# Side-chain swaps in a minibinder against FabZ

The target was 3-hydroxyacyl-[acyl-carrier-protein] dehydratase FabZ from Actinomycetes.

Target sequence: MTGTATGGTPTDATTSTNSPVRAVPEVVRRASADAGRPGLSSEVRFRIAPEEPVFAGHYPDFPIFPGVCVVECAHRAALATAPGAGTIELRALESARFIGPVFPGDVLTVRADWKPADGGWTYTATAATERGTSAKVRLGFRTEVTP

Starting binder sequence: SKDVSVKVEVKDGEVELTVKATAESVPYLHEEMRKAFFGNPEMKKYPKEEIKKHIKDFMYLLYYMLGVKPSEEELKAIEQ

Co-folded model of the target and the binder:
Amino acid sequence: MTGTATGGTPTDATTSTNSPVRAVPEVVRRASADAGRPGLSSEVRFRIAPEEPVFAGHYPDFPIFPGVCVVECAHRAALATAPGAGTIELRALESARFIGPVFPGDVLTVRADWKPADGGWTYTATAATERGTSAKVRLGFRTEVTP
Amino acid sequence: SKDVSVKVEVKDGEVELTVKATAESVPYLHEEMRKAFFGNPEMKKYPKEEIKKHIKDFMYLLYYMLGVKPSEEELKAIEQ
Repeated sequence: MTGTATGGTPTDATTSTNSPVRAVPEVVRRASADAGRPGLSSEVRFRIAPEEPVFAGHYPDFPIFPGVCVVECAHRAALATAPGAGTIELRALESARFIGPVFPGDVLTVRADWKPADGGWTYTATAATERGTSAKVRLGFRTEVTP
Repeated sequence: SKDVSVKVEVKDGEVELTVKATAESVPYLHEEMRKAFFGNPEMKKYPKEEIKKHIKDFMYLLYYMLGVKPSEEELKAIEQ
């Protein structure tokens, strides 16, 4: 039931729908050590197309990519760049700061540091465009136990 | 009381939201969001409906990201 759902109803809940962000992560660098820096870092880019569904539904007169969608980009960036061979599972949103706008056509770059934590990782990311910092996000992940 | 907290600050005219939630605590997050936003005097200059919309969007995203299916009661609360 796409394209005809009544806005704001329980059927619009994210329990059964895809990500609100259509942009595909372009991995620039997987989690790896940088020269002269402790820990691991990663970088992912997202091209924010004017056709993103969120623009039509939320900001028809002045389209701005919502800060919550930037957080989703950081989450997807983490999933695409996790250290090691295992998979990770989001356990917590530890912090989200929404600083500046993202507009249609912007390239959103997510640069992050990975620190070991109990059973997983702390992922600390800065999302930015050519206009400046858009958000700072910290996510807590655990490494999934494979059956 | 759970692994959930929300802090809303206004710095240099910008709203900063700090949120902590887990898959287990996210059902309690909505009330914490409402308390943090509506209990902050600096947020009174924003229309209540815009604040409610922001909270709603964030709650739906969080349920999605954490892989949690909200109950019908939770959905009703979010939509208010």

All structures and binding outcomes here were predicted by computer, not measured.

## The second helix and the target surface around it

The first mutant carried Asp57→Asn in the binder's second helix, where the aspartate only grazed target His58. The swap was predicted to be harmless, and the starting sequence remained the working design. Asn57 merely brushed target Val68, so the charge here probably contributed little.

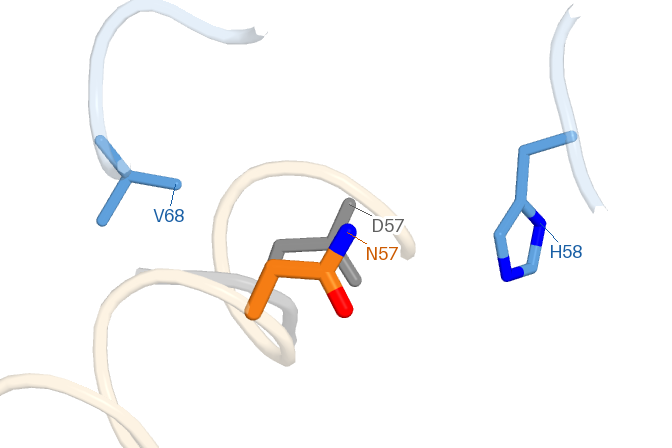
Asp57→Asn near target His58 and Val68, with the old side chain gray, the new one orange and target residues blue. In every panel, a dashed line is a polar contact in that particular model; the discussion ignores those that don't recur across predictions.

Next came Ala21→Ile/Leu66→Gln/Leu75→His. Ala21, in the second strand, shared a backbone hydrogen bond with target Leu93; Leu66, in the second helix, rested against target Leu90; Leu75, in the third helix, had no lasting contact. This mutant was expected to be a weaker binder. It could not be placed reliably on the target. Making a hydrophobic contact polar at 66 was a plausible cause, though any of the swaps could have contributed.

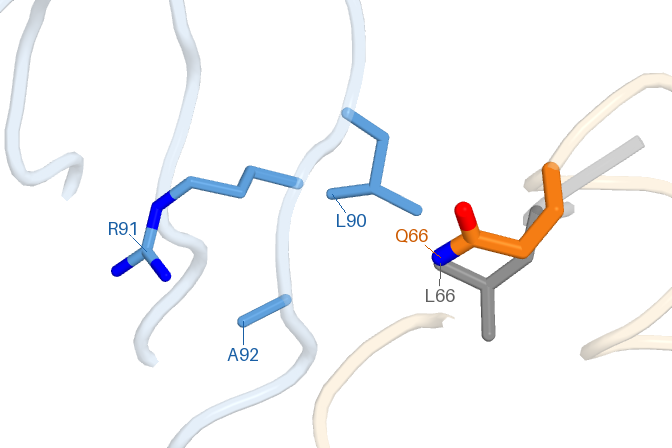
Leu66→Gln beside target Leu90, Arg91 and Ala92.

In Glu16→Gly/Leu62→Asp/Lys69→Tyr, only the helical Leu62 had a steady partner, target Leu93. The combination was predicted to be harmful. Asp62 scarcely reached that leucine, Gly16 skimmed target Ala96 and Arg97, and Tyr69, in a loop, found no partner. A carboxylate beside a hydrophobic patch may have been costly, as may a flexible glycine in the second strand.

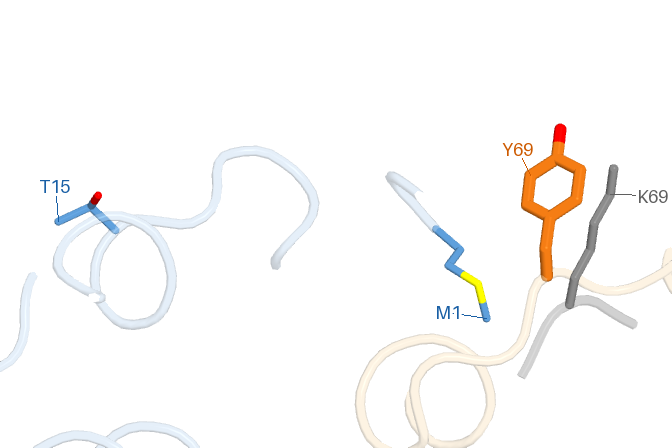
Lys69→Tyr, shown with target Met1 and Thr15.

Leu66→Ala alone shortened the side chain that met target Leu90. The prediction was a weaker binder, with no dependable bound arrangement. Alanine suits helices, so the likelier problem was lost nonpolar bulk.

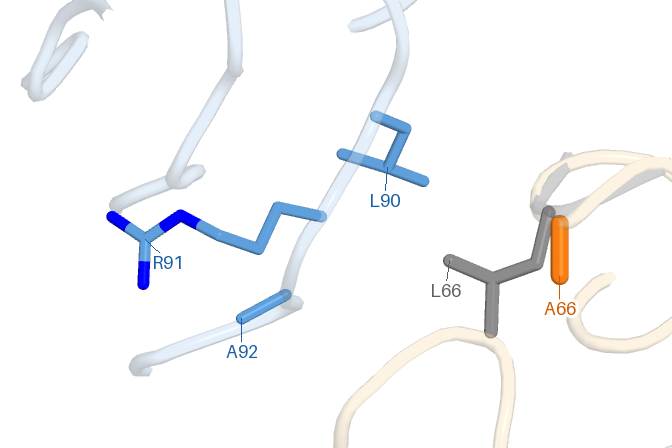
Leu66→Ala next to target Leu90, Arg91 and Ala92.

Lys56→Phe/Leu66→Tyr/Glu79→Tyr replaced the same neighbor of target Leu90, plus two helical residues without regular contacts. Together the swaps were predicted to be harmful. The binder's placement became uncertain, leaving no contacts to show which swap was responsible.

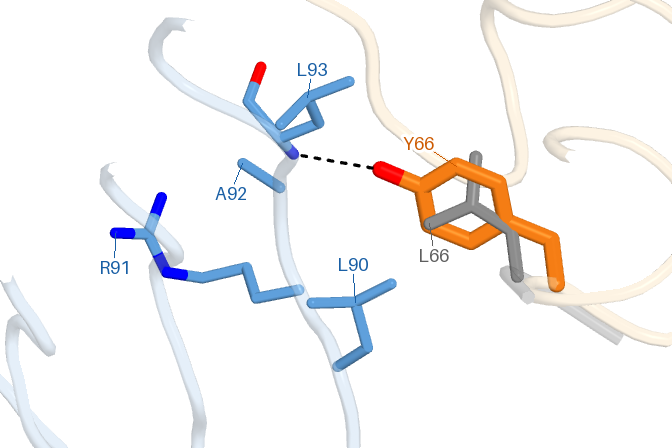
Leu66→Tyr with target Leu90, Arg91, Ala92 and Leu93.

Leu66→Lys put a charge at the contact with target Leu90. This mutant was expected to bind more weakly, and its position on the target was unresolved. Lysine has ample length, but its amine probably suited neither that leucine nor the adjacent target Arg91.

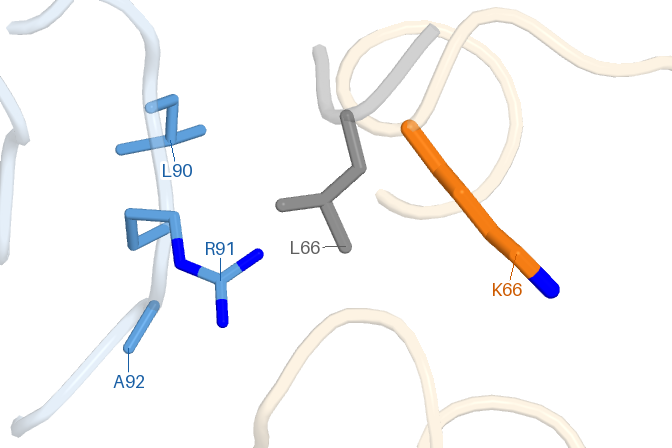
Leu66→Lys near target Leu90, Arg91 and Ala92.

One residue earlier, Met65→Phe changed a side chain nestled among target Val71, His75 and Leu90. The swap was predicted to be harmful, and no trustworthy complex emerged. Both residues are hydrophobic, which pointed to shape: methionine can bend into spaces that a rigid ring may not fit.

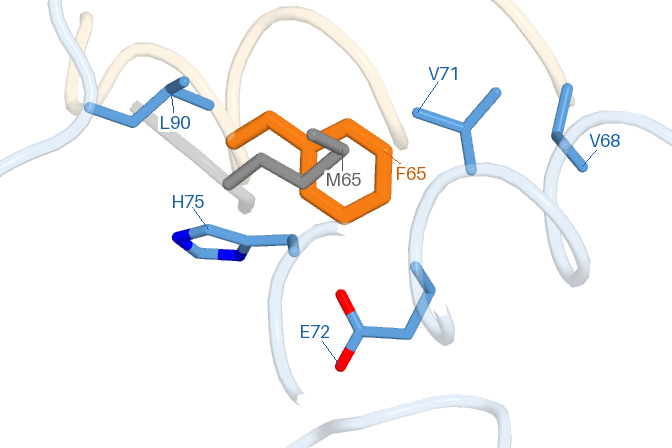
Met65→Phe among target Val68, Val71, Glu72, His75 and Leu90.

## The strand edge and the neighboring helix

Lys20→His altered a second-strand residue in faint contact with target Leu93 and Glu94. Predicted binding stayed about the same. His20 hydrogen-bonded to target Glu94 and the binder shifted, apparently for no net gain, perhaps because water competes well for such bonds.

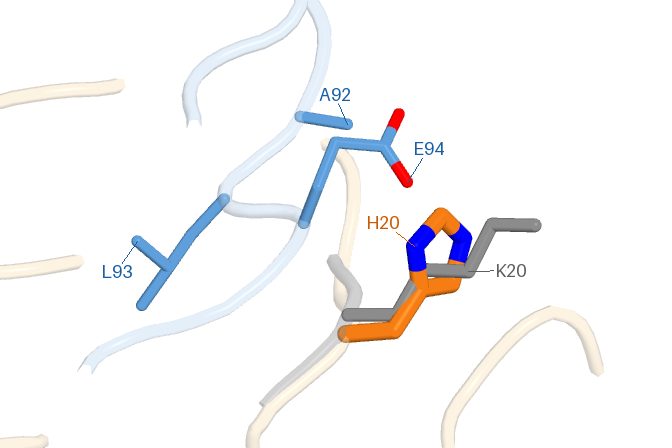
Lys20→His alongside target Ala92, Leu93 and Glu94.

With Leu66→Asn, a small amide replaced the leucine lying against target Leu90. A weaker binder was expected, and the mutant had no convincing docked position. Taken with the alanine and lysine results, this suggested that position 66 needed both size and hydrophobicity.

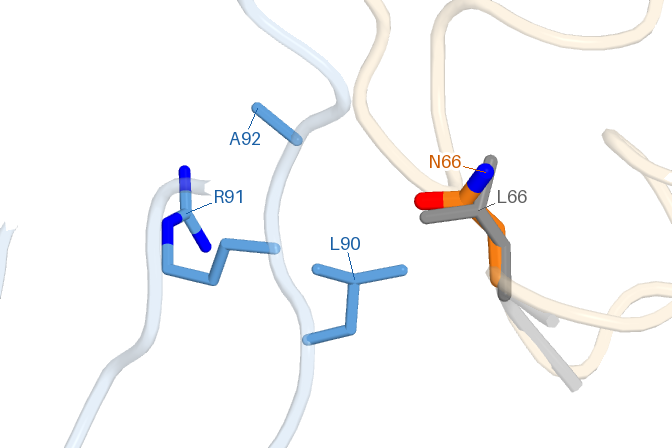
Leu66→Asn, laid onto the earlier design's pose, beside target Leu90, Arg91 and Ala92.

Tyr63→Leu removed a second-helix ring that made no consistent contact with FabZ. It was predicted to be harmless. The leucine did not engage the target either, which likely explained the indifference.

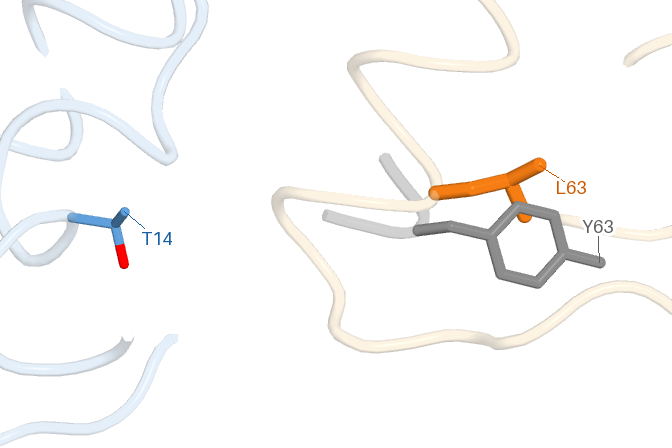
Tyr63→Leu, shown with target Thr14.

Leu61→His/Glu72→Leu/Glu79→Asp changed a leucine that touched target Val68, Val71 and Glu72, along with two uninvolved glutamates in the binder's third helix. The mutant was expected to bind about as well, so the working design was still the starting sequence. His61 lay against target Pro20 and Val68 and hydrogen-bonded to target Glu72. Binder Lys20, Thr22 and Ala23 gained contacts along the target strand, while Met65 lost target Leu90. Position 61 seemed able to accept a polar group with the target's carboxylate as a partner.

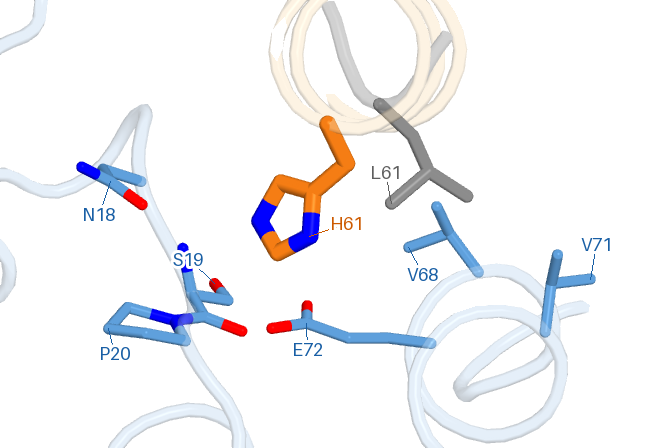
Leu61→His with target Pro20, Val68, Val71 and Glu72 among its neighbors.

## The target's aromatic loop, helix and strand

His54→Tyr changed a second-helix residue that had no stable contact with the target. The swap was predicted to be helpful, and this mutant became the working design. Tyr54 settled against target Tyr59, Phe62 and Ile64, its larger ring probably covering a hydrophobic loop surface that histidine had left unused. Elsewhere, binder Lys20 and Thr22 met target Glu94 and Ala92, and Ala23 formed a backbone hydrogen bond with target Arg91. Those same contacts had appeared in the previous mutant without a net benefit, making the ring's packing the likelier explanation.

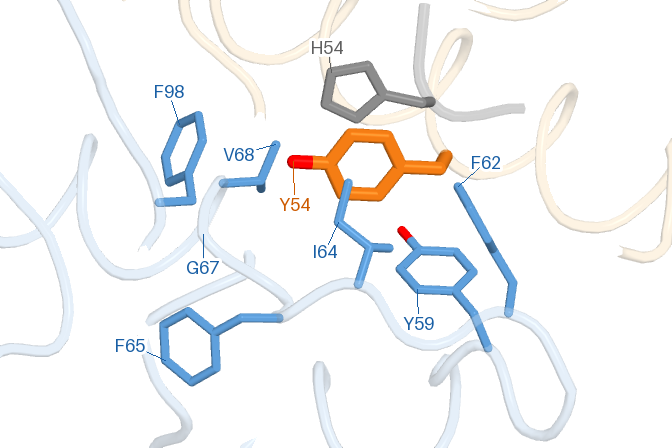
His54→Tyr amid target residues including Tyr59, Phe62 and Ile64.

Ala21→Val/Leu61→Met/Leu66→Phe was built on that design. There, Ala21 was backbone-bonded to target Leu93, Leu61 touched target Pro20, Val68 and Glu72, and Leu66 lay across target Leu90, Arg91 and Ala92. The result was expected to be a stronger binder, and all three swaps joined Tyr54 in the working design. Val21 kept the backbone bond and added packing against target Leu93, a contact that binder Leu62 gave up. Met61 additionally reached target Cys69, and Phe66 kept the leucine's partners. A strand-favoring valine, a pliable methionine and a broad nonpolar ring may each have improved the fit, but none was tested alone.

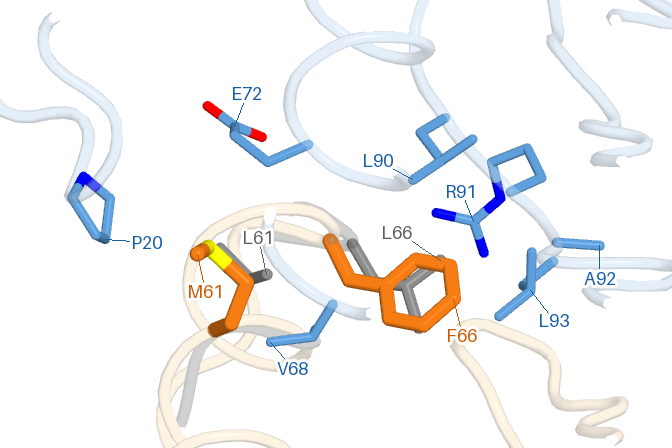
Leu61→Met and Leu66→Phe with target Pro20, Val68, Glu72 and Leu90 through Leu93.

Leu17→Tyr/Val19→Leu/Tyr54→Phe involved both strand and helix. Leu17 had packed against and backbone-bonded to target Phe98, Val19 had touched target Leu93 and paired with the backbone of target Ala96, and Tyr54 had covered the aromatic loop. This set was predicted to be harmful. Tyr17 still touched target Phe98 but lost the hydrogen bond, Leu19 bonded to target Ser95 instead, and Phe54 held no steady contact. Binder Val15, Phe37 and Tyr46 also lost target Ile64, Phe62 and Pro63, respectively. Bulkier strand residues may have disturbed the pairing, or the hydroxyl at 54 may have mattered; the effects could not be separated.

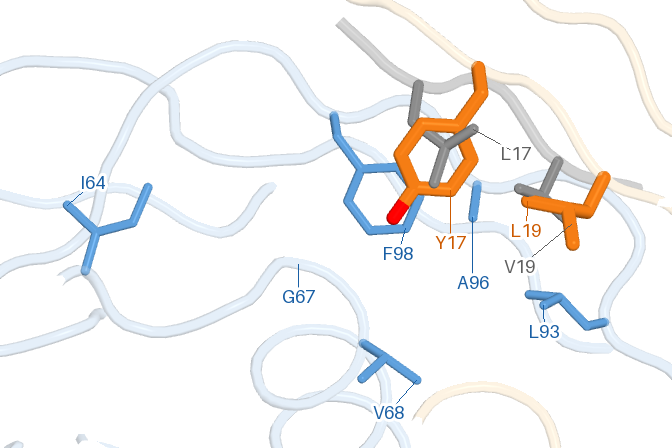
Val19→Leu and Leu17→Tyr near target Ile64, Leu93, Ala96 and Phe98.

Met61→Lys introduced a charge where methionine had contacted target Pro20, Val68, Cys69 and Glu72. The swap was predicted to be harmless but was not carried forward. Lys61 stayed against target Val68, formed a salt bridge with target Glu72 and hydrogen-bonded to the backbone of target Ser19. Binder Thr18 and Tyr60 picked up target Arg97 and Asn18, while Val15, Phe37 and Tyr46 lost loop contacts. Gains and losses apparently balanced.

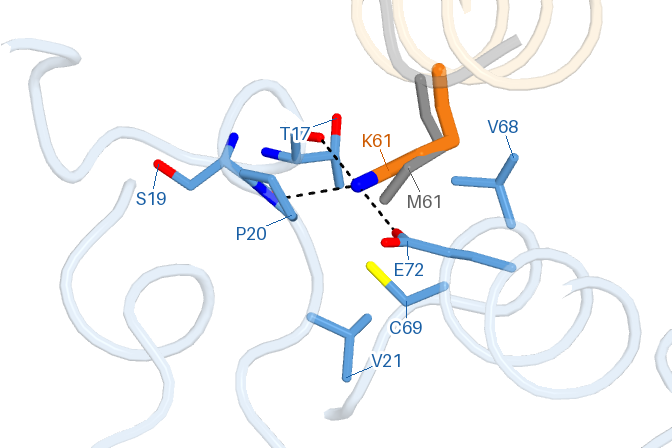
Met61→Lys near target Ser19, Pro20, Val68, Cys69 and Glu72.

Thr22→Trp enlarged a strand residue that sat against target Ala92. The mutant was expected to be a weaker binder. Although Trp22 touched both target Arg91 and Ala92, binder Val15, Phe37 and Tyr46 lost loop contacts. The indole may have nudged the binder out of position, but Lys61 had tolerated the same losses, so the contacts did not fully explain the result.

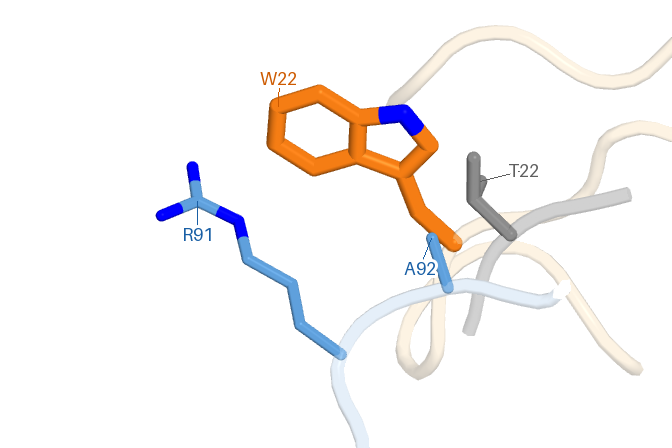
Thr22→Trp beside target Arg91 and Ala92.

Val21→Asn replaced the valine that met target Leu93 through both packing and a backbone hydrogen bond. It was predicted to be harmful. Asn21 retained only the hydrogen bond; binder Phe66 gained contact with target Leu93, and Thr22 lost target Ala92. Asparagine, being polar and a poor strand former, probably made a worse cover for the target leucine.

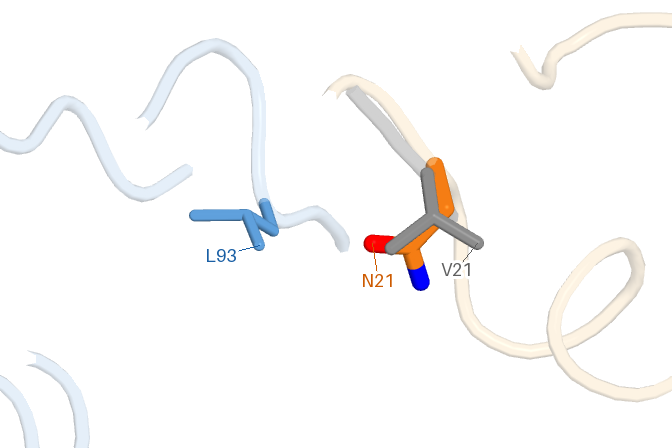
Val21→Asn next to target Leu93.

## The interface as a whole

The best design was Ala21→Val/His54→Tyr/Leu61→Met/Leu66→Phe. It was expected to be a far stronger binder than the starting sequence, and its interface was modelled with confidence.

Final binder sequence: SKDVSVKVEVKDGEVELTVKVTAESVPYLHEEMRKAFFGNPEMKKYPKEEIKKYIKDFMYMLYYMFGVKPSEEELKAIEQ

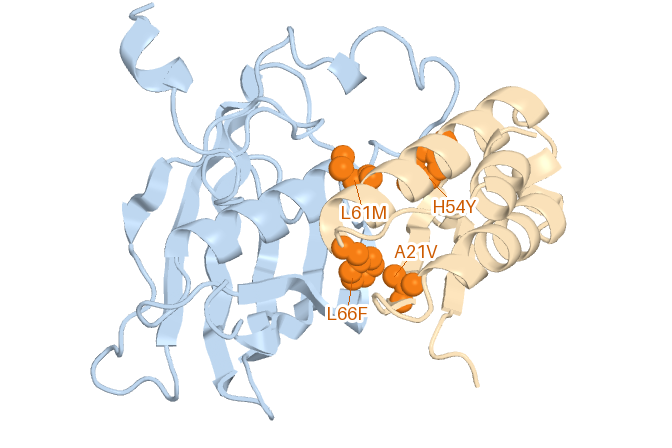
The final complex, with the target pale blue, the binder pale orange and the side chains that differ from the start as orange spheres.

The predictions favored a binder strand paired along the target's strand edge, with binder positions 17, 19, 21 and 23 making backbone hydrogen bonds to target Phe98, Ala96, Leu93 and Arg91. Modest aliphatic side chains suited it, namely Leu17, Val19 and Val21. Asparagine at 21 and tryptophan at 22 were disfavored, and extra bulk at 17 and 19 was suspect, though tested only in combination.

On the binder's second helix, the predictions favored Tyr54 against target Tyr59, Phe62 and Ile64, and a flexible Met65 between target Val71, His75 and Leu90. Binder Phe58 contacted target Val68 and Phe98 but was never varied. Position 61 accepted leucine, methionine or a polar side chain able to pair with target Glu72, although such polar bonds brought no net predicted gain. Position 66 called for a large, wholly nonpolar residue, leucine or phenylalanine, against target Leu90. The choices to avoid were small, polar or charged residues at 66, phenylalanine at 65 and, less certainly, aspartate at 62.